The target was the putative HTH-type transcriptional regulator YtcD from Actinomycetes.

Target sequence: MLLALEPGTWRFSELRRRIEGITQKMLTQTLRGLERDGIVTRRVYPTVPATVEYTLTPLGRSLCEAVAVLRGWAYTHIGEIATARADYDDKTESGRDRR

Starting minibinder sequence: NKKKKKKDDDEDDEDDEEWDEFLENPEDMKEFMKFMKKQAKEMDPPDGRIFTSMFKAFQKIYKSGGPSDPLYRAYLRHLMLLLILYIIIYKFNQ

Computed backbone of the complex, before any changes:
Amino acid sequence: MLLALEPGTWRFSELRRRIEGITQKMLTQTLRGLERDGIVTRRVYPTVPATVEYTLTPLGRSLCEAVAVLRGWAYTHIGEIATARADYDDKTESGRDRR
Amino acid sequence: NKKKKKKDDDEDDEDDEEWDEFLENPEDMKEFMKFMKKQAKEMDPPDGRIFTSMFKAFQKIYKSGGPSDPLYRAYLRHLMLLLILYIIIYKFNQ
């Protein structure tokens, strides 16, 4: 996976802007939950208005790598899954017995 | 209780609500469900299928546990975090 989660530091306003439709409440609660779980650290800079940044911890990078592995699996196997679904949908009801 | 913190008007985020209160508020959950459905629909098929599977698991647990079971609340909280983290990874890898 090329650029899964490389930089590790984001501004709150940048996240809100890039994730169209996310409410401030949803984003705030998520980032504070991630902070509480030790997945990110939060830093406030004394600009006007204040700048809030979130940075991945080593634990957070580990989690993002697990997500990248899951994404990679899906991309590798999406064709196989599509084939299996088509085969299932084409089969008659052989072997199914409810009564 | 721990020492309380006052709201900081000079920050970009609001932090006067907890996930527990969010999970118990039907209007917040309605908005959350709507947002998640939109994200699942807009993701490219490989990511959209993974995301939808996680979101369906969330919905099932939410309906099964109601608001008062501490274990289901913990699962719901972490699934909500994971769902939004997935969206972040997806958007920043574009």
């Amino acid at each position: 996976m090329l650029l899964a989660l490389e930089p590790g530091t984001w501004r709150f306003s940048e996240l809100r802007r890039r994730i169209e439709g996310i409410t401030q409440k949803m984003l705030t609660q998520t980032l504070r939950g991630l902070e509480r779980d030790g997945i990110v650290t939060r830093r406030v800079y004394p600009t006007v208005p204040a700048t809030v940044e979130y940075t991945l911890t080593p634990l957070g990078r580990s989690l993002c790598e697990a997500v990248a592995v899951l994404r990679g699996w899906a991309y590798t196997h999406i064709g196989e899954i599509a084939t299996a679904r088509a085969d299932y949908d084409d089969k008659t009801e052989s072997g199914r017995d409810r009564r | 209780n721990k020492k309380k913190k006052k709201k900081d008007d000079d920050e970009d985020d609001e932090d006067d609500e907890e996930w527990d209160e969010f999970l118990e508020n039907p209007e917040d959950m309605k908005e959350f469900m709507k947002f998640m459905k939109k994200q699942a629909k807009e993701m490219d098929p490989p990511d959209g299928r993974i995301f939808t599977s996680m979101f369906k698991a969330f919905q099932k647990i939410y309906k099964s546990g109601g608001p008062s079971d501490p274990l289901y609340r913990a699962y719901l909280r972490h699934l909500m975090l994971l769902l939004i983290l997935y969206i972040i990874i997806y958007k920043f890898n574009q």

All structures and binding effects described here were computed rather than measured.

## Trial 1: position 13

The binder mutation Asp13→Glu was predicted to be neutral. This loop residue had only grazed the target's Gln24, and the longer glutamate added just a faint contact with Thr28. Elsewhere, binder Glu11 lost its salt bridge to target Arg42 without evident cost. The starting design remained the baseline.

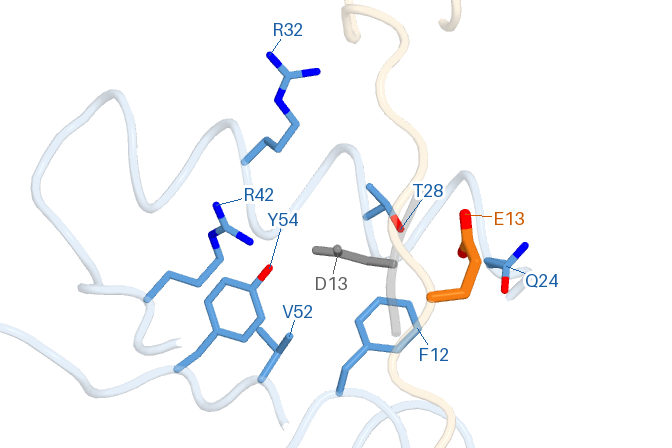
Asp13→Glu, with the old side chain gray, the new one orange and target residues, including Gln24 and Thr28, blue. Here and below, any dashes link polar atoms that lie close in one sampled model; some don't hold up in repeat predictions, and the text doesn't count them.

## Trial 2: positions 13 and 92

With Asp13→Glu/Phe92→His, the modelled interaction became weaker. In the binder's fifth helix, Phe92 had rested against target Trp10, Glu14, Leu15 and Arg18, whereas histidine only brushed Arg18. Glu13 made no lasting contact and had been neutral alone, so the more polar ring at 92 was the likely cause.

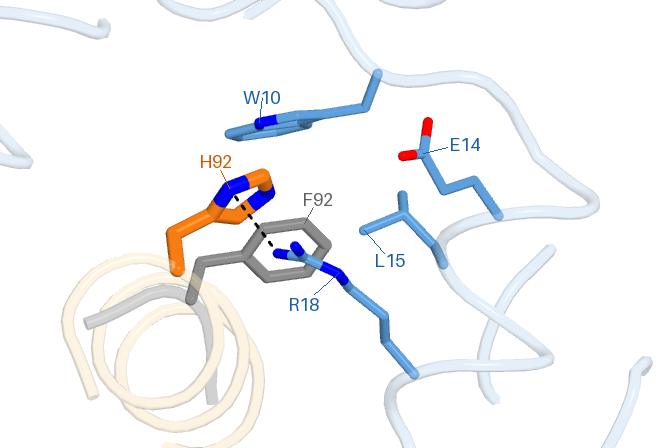
Phe92→His with target Trp10, Glu14, Leu15 and Arg18.

## Trial 3: position 47

Asp47→Pro was predicted to be deleterious. From the binder's fourth helix, aspartate had formed a salt bridge with target Arg71 and both hydrogen-bonded to and leaned on Tyr75. Proline can supply neither polar interaction, although the mutant could not be placed reliably enough to read its contacts.

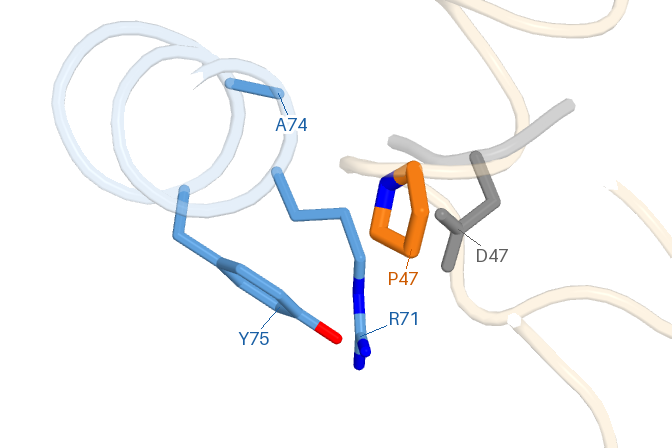
Asp47→Pro with target Arg71, Ala74 and Tyr75.

## Trial 4: position 14

Glu14→Asp left the modelled interaction essentially unchanged. Neither acid in this binder loop held a consistent contact with the target, so shortening the side chain probably had little to disturb.

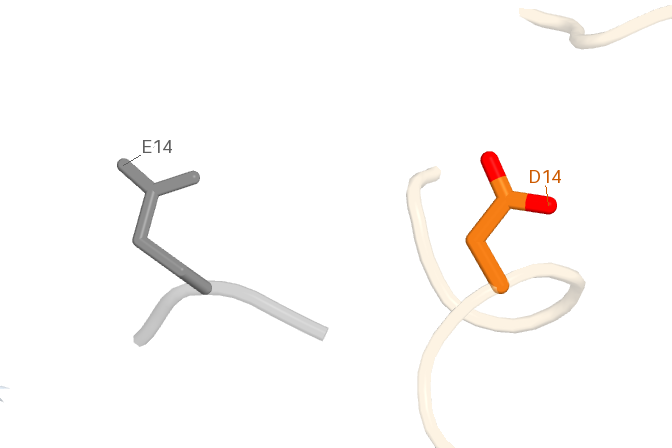
Glu14→Asp, with the old binder superimposed on the new pose and no target residue near enough to draw.

## Trial 5: positions 19 and 86

Trp19→Leu/Tyr86→Glu weakened the modelled interaction. In the binder's second helix, tryptophan had covered target Gln29 and Thr30, but leucine reached only Gln29. In the fifth, tyrosine had lain against target Val67 and Arg71, which glutamate scarcely met despite its charge complementing the arginine. Either loss of aromatic surface could have been responsible.

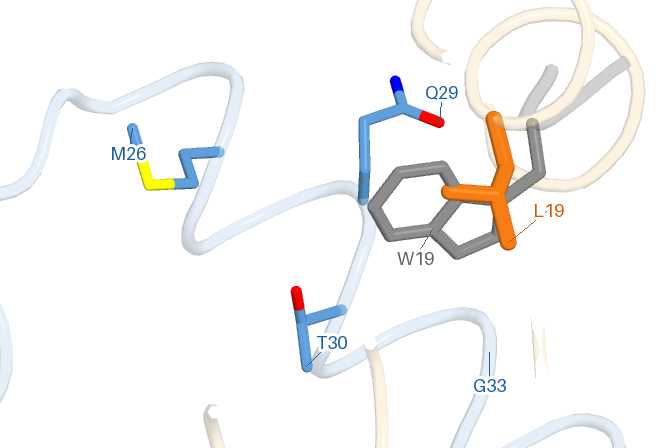
Trp19→Leu with target Met26, Gln29, Thr30 and Gly33.

## Trial 6: positions 81 and 89

The pair Leu81→Phe/Ile89→Arg, both in the fifth helix, was deleterious in the prediction. Leucine had contacted target Thr30, Gly33 and Leu34; phenylalanine kept Leu34 but turned toward Ile39 and Leu63. Isoleucine had fitted against target Cys64 and Val67, whereas arginine only skimmed Cys64. Charge on this nonpolar patch was plausibly unfavorable, but the mutations were not separated.

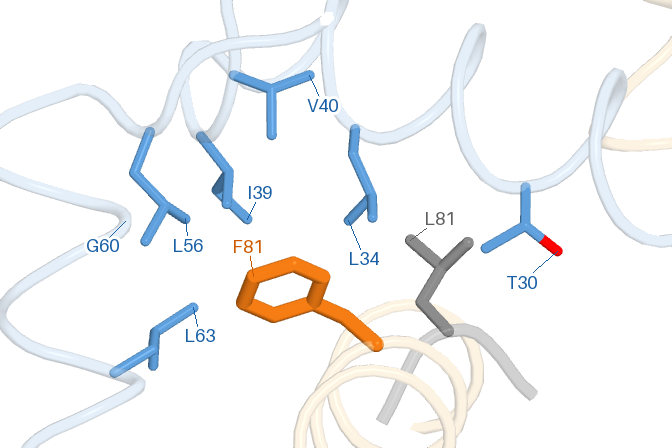
Leu81→Phe with target Thr30, Leu34, Ile39 and Leu63.

## Trial 7: position 47

Asp47→Phe made the modelled interaction far weaker. No dependable pose emerged, so the explanation rested on chemistry: a bulky, uncharged ring could replace neither the salt bridge to target Arg71 nor the hydrogen bond to Tyr75.

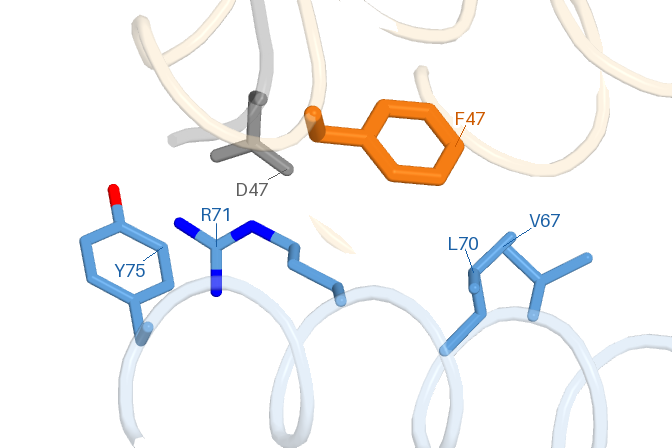
Asp47→Phe with target Val67, Leu70, Arg71 and Tyr75.

## Trial 8: positions 12 and 93

Asp12→Asn/Asn93→Leu was predicted to be neutral, although the pose shifted. Binder residue 12 gave up a marginal contact with target Gln24, while residue 93, at the end of the fifth helix, traded one with Arg71 for packing against Trp10. The added hydrophobic contact brought no net benefit.

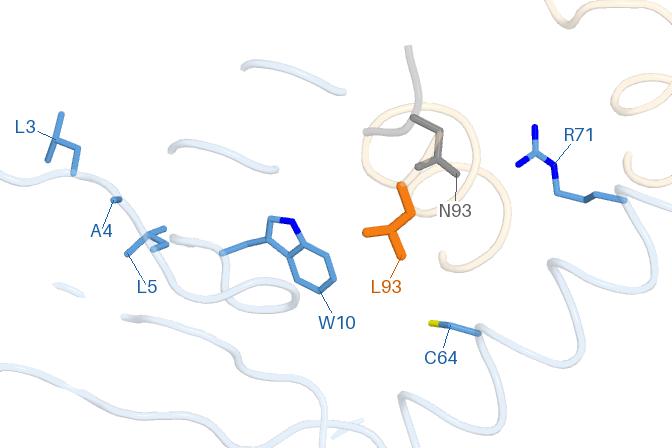
Asn93→Leu with target Trp10, Cys64 and Arg71.

## Trial 9: positions 11 and 91

Glu11→Tyr/Lys91→Ser made little difference to predicted binding. Tyrosine forfeited the binder loop's salt bridge to target Arg42 and its contact with Val52. Serine, replacing a lysine that had grazed target Arg18 and Ile19, settled against Arg18 with a backbone hydrogen bond. The effects may have cancelled, or both may have been small.

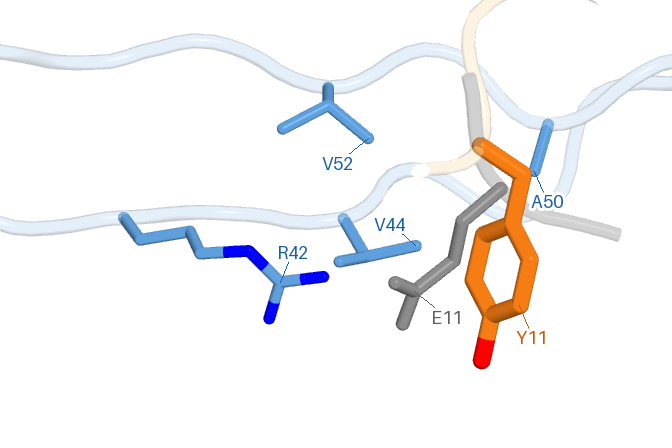
Glu11→Tyr with target Arg42, Val44, Ala50 and Val52.

## Trial 10: position 81

Leu81→Met strengthened the modelled interaction and became the baseline. Methionine touched the same target residues as leucine, Thr30, Gly33 and Leu34, while binder Lys91 gained a backbone hydrogen bond to target Arg18. The local contacts did not explain the gain, but an unbranched, flexible chain may have fitted this helical surface more closely.

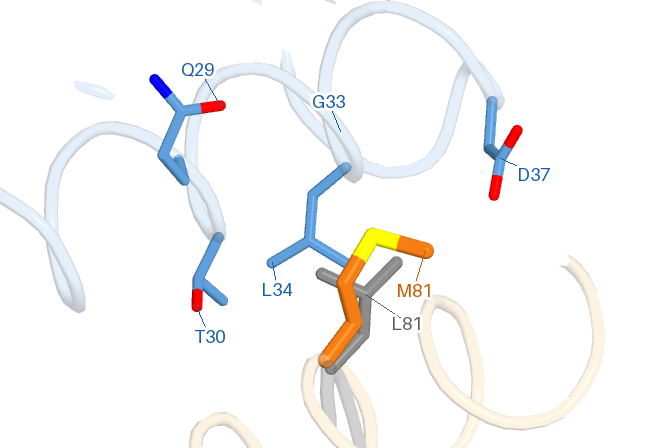
Leu81→Met with target Thr30, Gly33 and Leu34.

## Trial 11: position 81

Met81→Gln was neutral in the prediction, and methionine was retained. Glutamine preserved the contacts with target Thr30 and Gly33 but lost Leu34. Since it is also unbranched near the backbone and similar in length, shape seemed to matter more here than hydrophobicity.

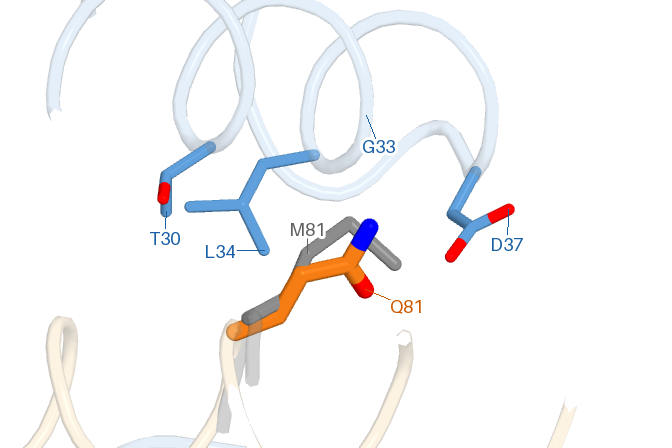
Met81→Gln with target Thr30, Gly33, Leu34 and Asp37.

## Trial 12: position 93

After Asn93→Asp, the modelled interaction was about as strong as before. A glancing contact with target Arg71 became a salt bridge, but an ion pair at the binder's tip, probably exposed to water, may have been worth little.

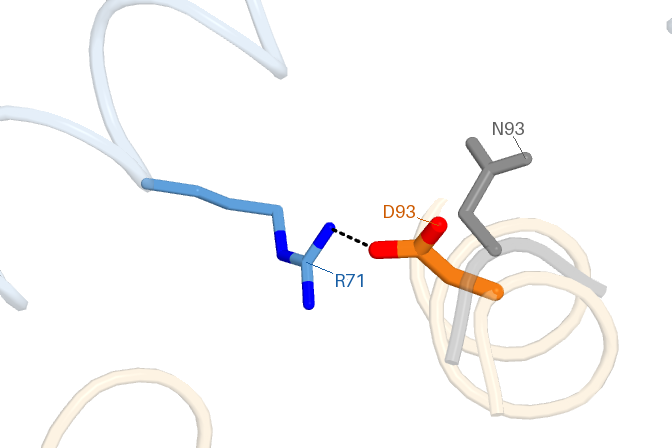
Asn93→Asp with target Arg71.

## Trial 13: positions 32 and 92

Phe32→Leu/Phe92→Leu was predicted to be beneficial and was carried forward. Leu32, in the binder's third helix, kept the contact with target Met26. Leu92 retained only Arg18 among phenylalanine's former partners, so the contacts did not account for the improvement, and neither mutation could be credited alone. Comparison with histidine suggested that position 92 tolerated a smaller side chain if it stayed nonpolar.

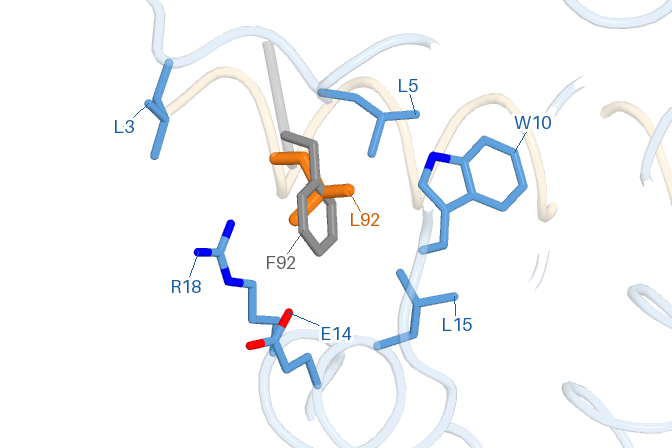
Phe92→Leu with target Trp10, Glu14, Leu15 and Arg18.

## Trial 14: position 88

The modelled interaction weakened with Ile88→Val. Both side chains reached from the fifth helix to target Trp10 and Leu15, but valine, one carbon smaller, presumably filled that hydrophobic site less completely. Binder Phe22 also lost contact with target Met26.

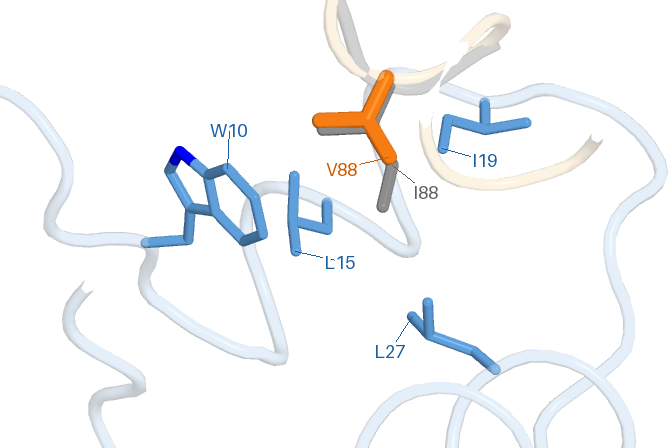
Ile88→Val with target Trp10, Leu15, Ile19 and Leu27.

## Trial 15: position 47

Asp47→Glu was predicted to be deleterious. Glutamate preserved both the salt bridge to target Arg71 and the hydrogen bond to Tyr75, so no lost contact explained the result. Taken with proline and phenylalanine, it suggested that the site required aspartate's short reach as well as its charge.

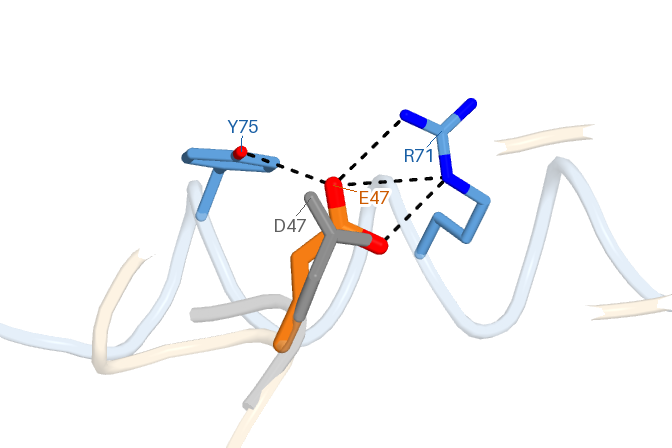
Asp47→Glu with target Arg71 and Tyr75.

## Trial 16: position 49

With Arg49→Phe, the modelled interaction grew stronger, and the mutation joined the baseline. The arginine, in the binder's fourth helix, had sat close to the like-charged target Arg85. Phenylalanine instead nestled against target Ile78 and Ile81, probably both relieving repulsion and burying nonpolar surface.

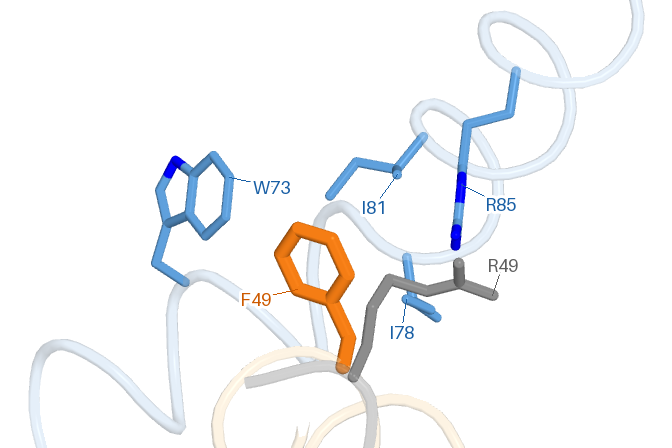
Arg49→Phe with target Trp73, Ile78, Ile81 and Arg85.

## Trial 17: position 78

His78→Lys had no appreciable predicted effect and was not kept. A hydrogen bond from the binder's fifth helix to target Asp37 became a salt bridge, suggesting that either polar partner satisfied this carboxylate.

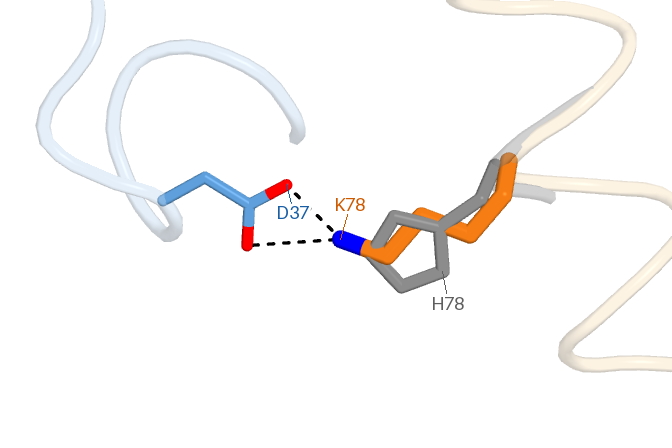
His78→Lys with target Asp37.

## Trial 18: position 88

Ile88→Met gave a weaker modelled interaction. Methionine kept target Leu15 but lost Trp10, as did the nearby binder Leu85, while binder Met80 and Ile84 lost target Met26. With valine also disfavored, the site appeared to need both the volume and the branching of isoleucine.

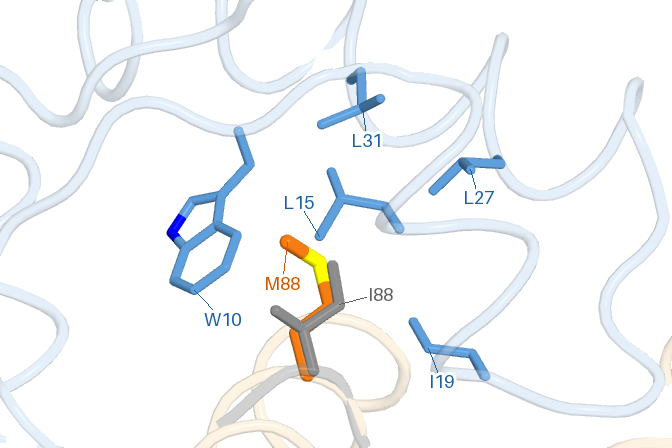
Ile88→Met with target Trp10, Leu15, Ile19, Leu27 and Leu31.

## Trial 19: positions 19 and 80

Trp19→Tyr/Met80→Glu was deleterious in the prediction and shifted the pose. Tyrosine kept tryptophan's contact with target Gln29 and added Arg32. In the fifth helix, Glu80 exchanged methionine's packing against target Met26 for hydrogen bonds to Gln29 and Thr30. These bonds may not have repaid the lost nonpolar contact, although neither mutation was tested alone.

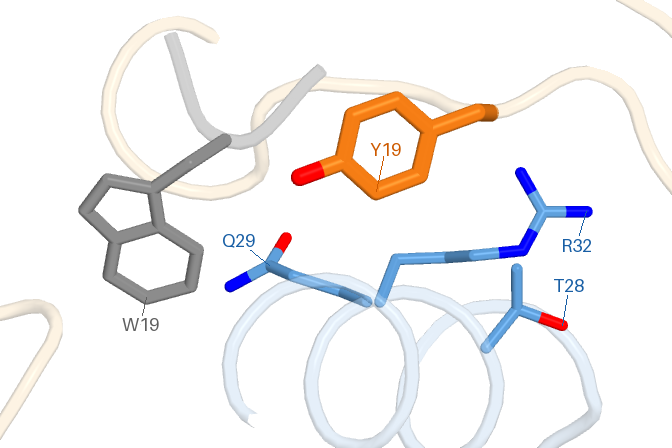
Trp19→Tyr with target Thr28, Gln29 and Arg32, the old binder superimposed on the new pose.

## The resulting design and its interface

The best design carried Phe32→Leu/Arg49→Phe/Leu81→Met/Phe92→Leu. Its modelled interaction was far stronger than that of the starting design, and its interface was predicted with confidence.

Final sequence: NKKKKKKDDDEDDEDDEEWDEFLENPEDMKELMKFMKKQAKEMDPPDGFIFTSMFKAFQKIYKSGGPSDPLYRAYLRHLMMLLILYIIIYKLNQ

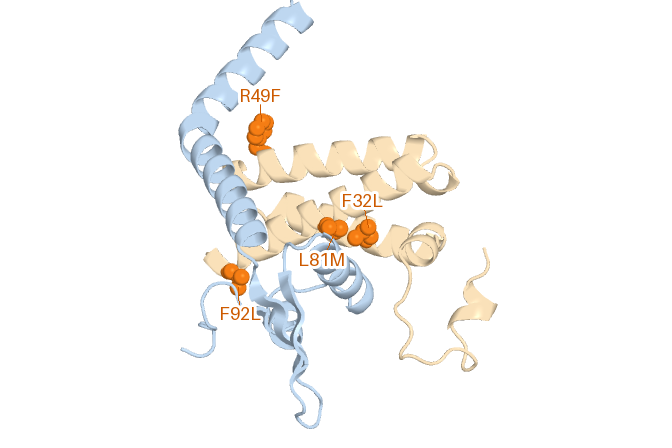
The final complex, with the target pale blue, the binder pale orange and side chains that differ from the start shown as orange spheres.

The predictions favored a largely nonpolar fifth helix in the binder, with isoleucine at 88 against target Trp10 and Leu15, and a flexible methionine or glutamine at 81 over target Thr30 and Gly33. Evidence from paired mutations also supported a nonpolar residue at 92 and, less directly, retaining Trp19, Met80, Tyr86 and Ile89. Binder Phe22, Leu32 and Phe35 gathered around target Met26, although their individual contributions were not isolated.

In the fourth helix, the predictions favored aspartate at 47, facing target Arg71 and Tyr75, and a hydrophobic ring at 49 against target Ile78 and Ile81. Histidine or lysine at binder position 78 served target Asp37 about equally, while changes in loop positions 11–14 and at 93 offered little. The predictions argued against positive charge beside target Arg85, replacing the binder's Asp47 or Ile88 even conservatively, and, more tentatively, exchanging nonpolar packing for charged side chains.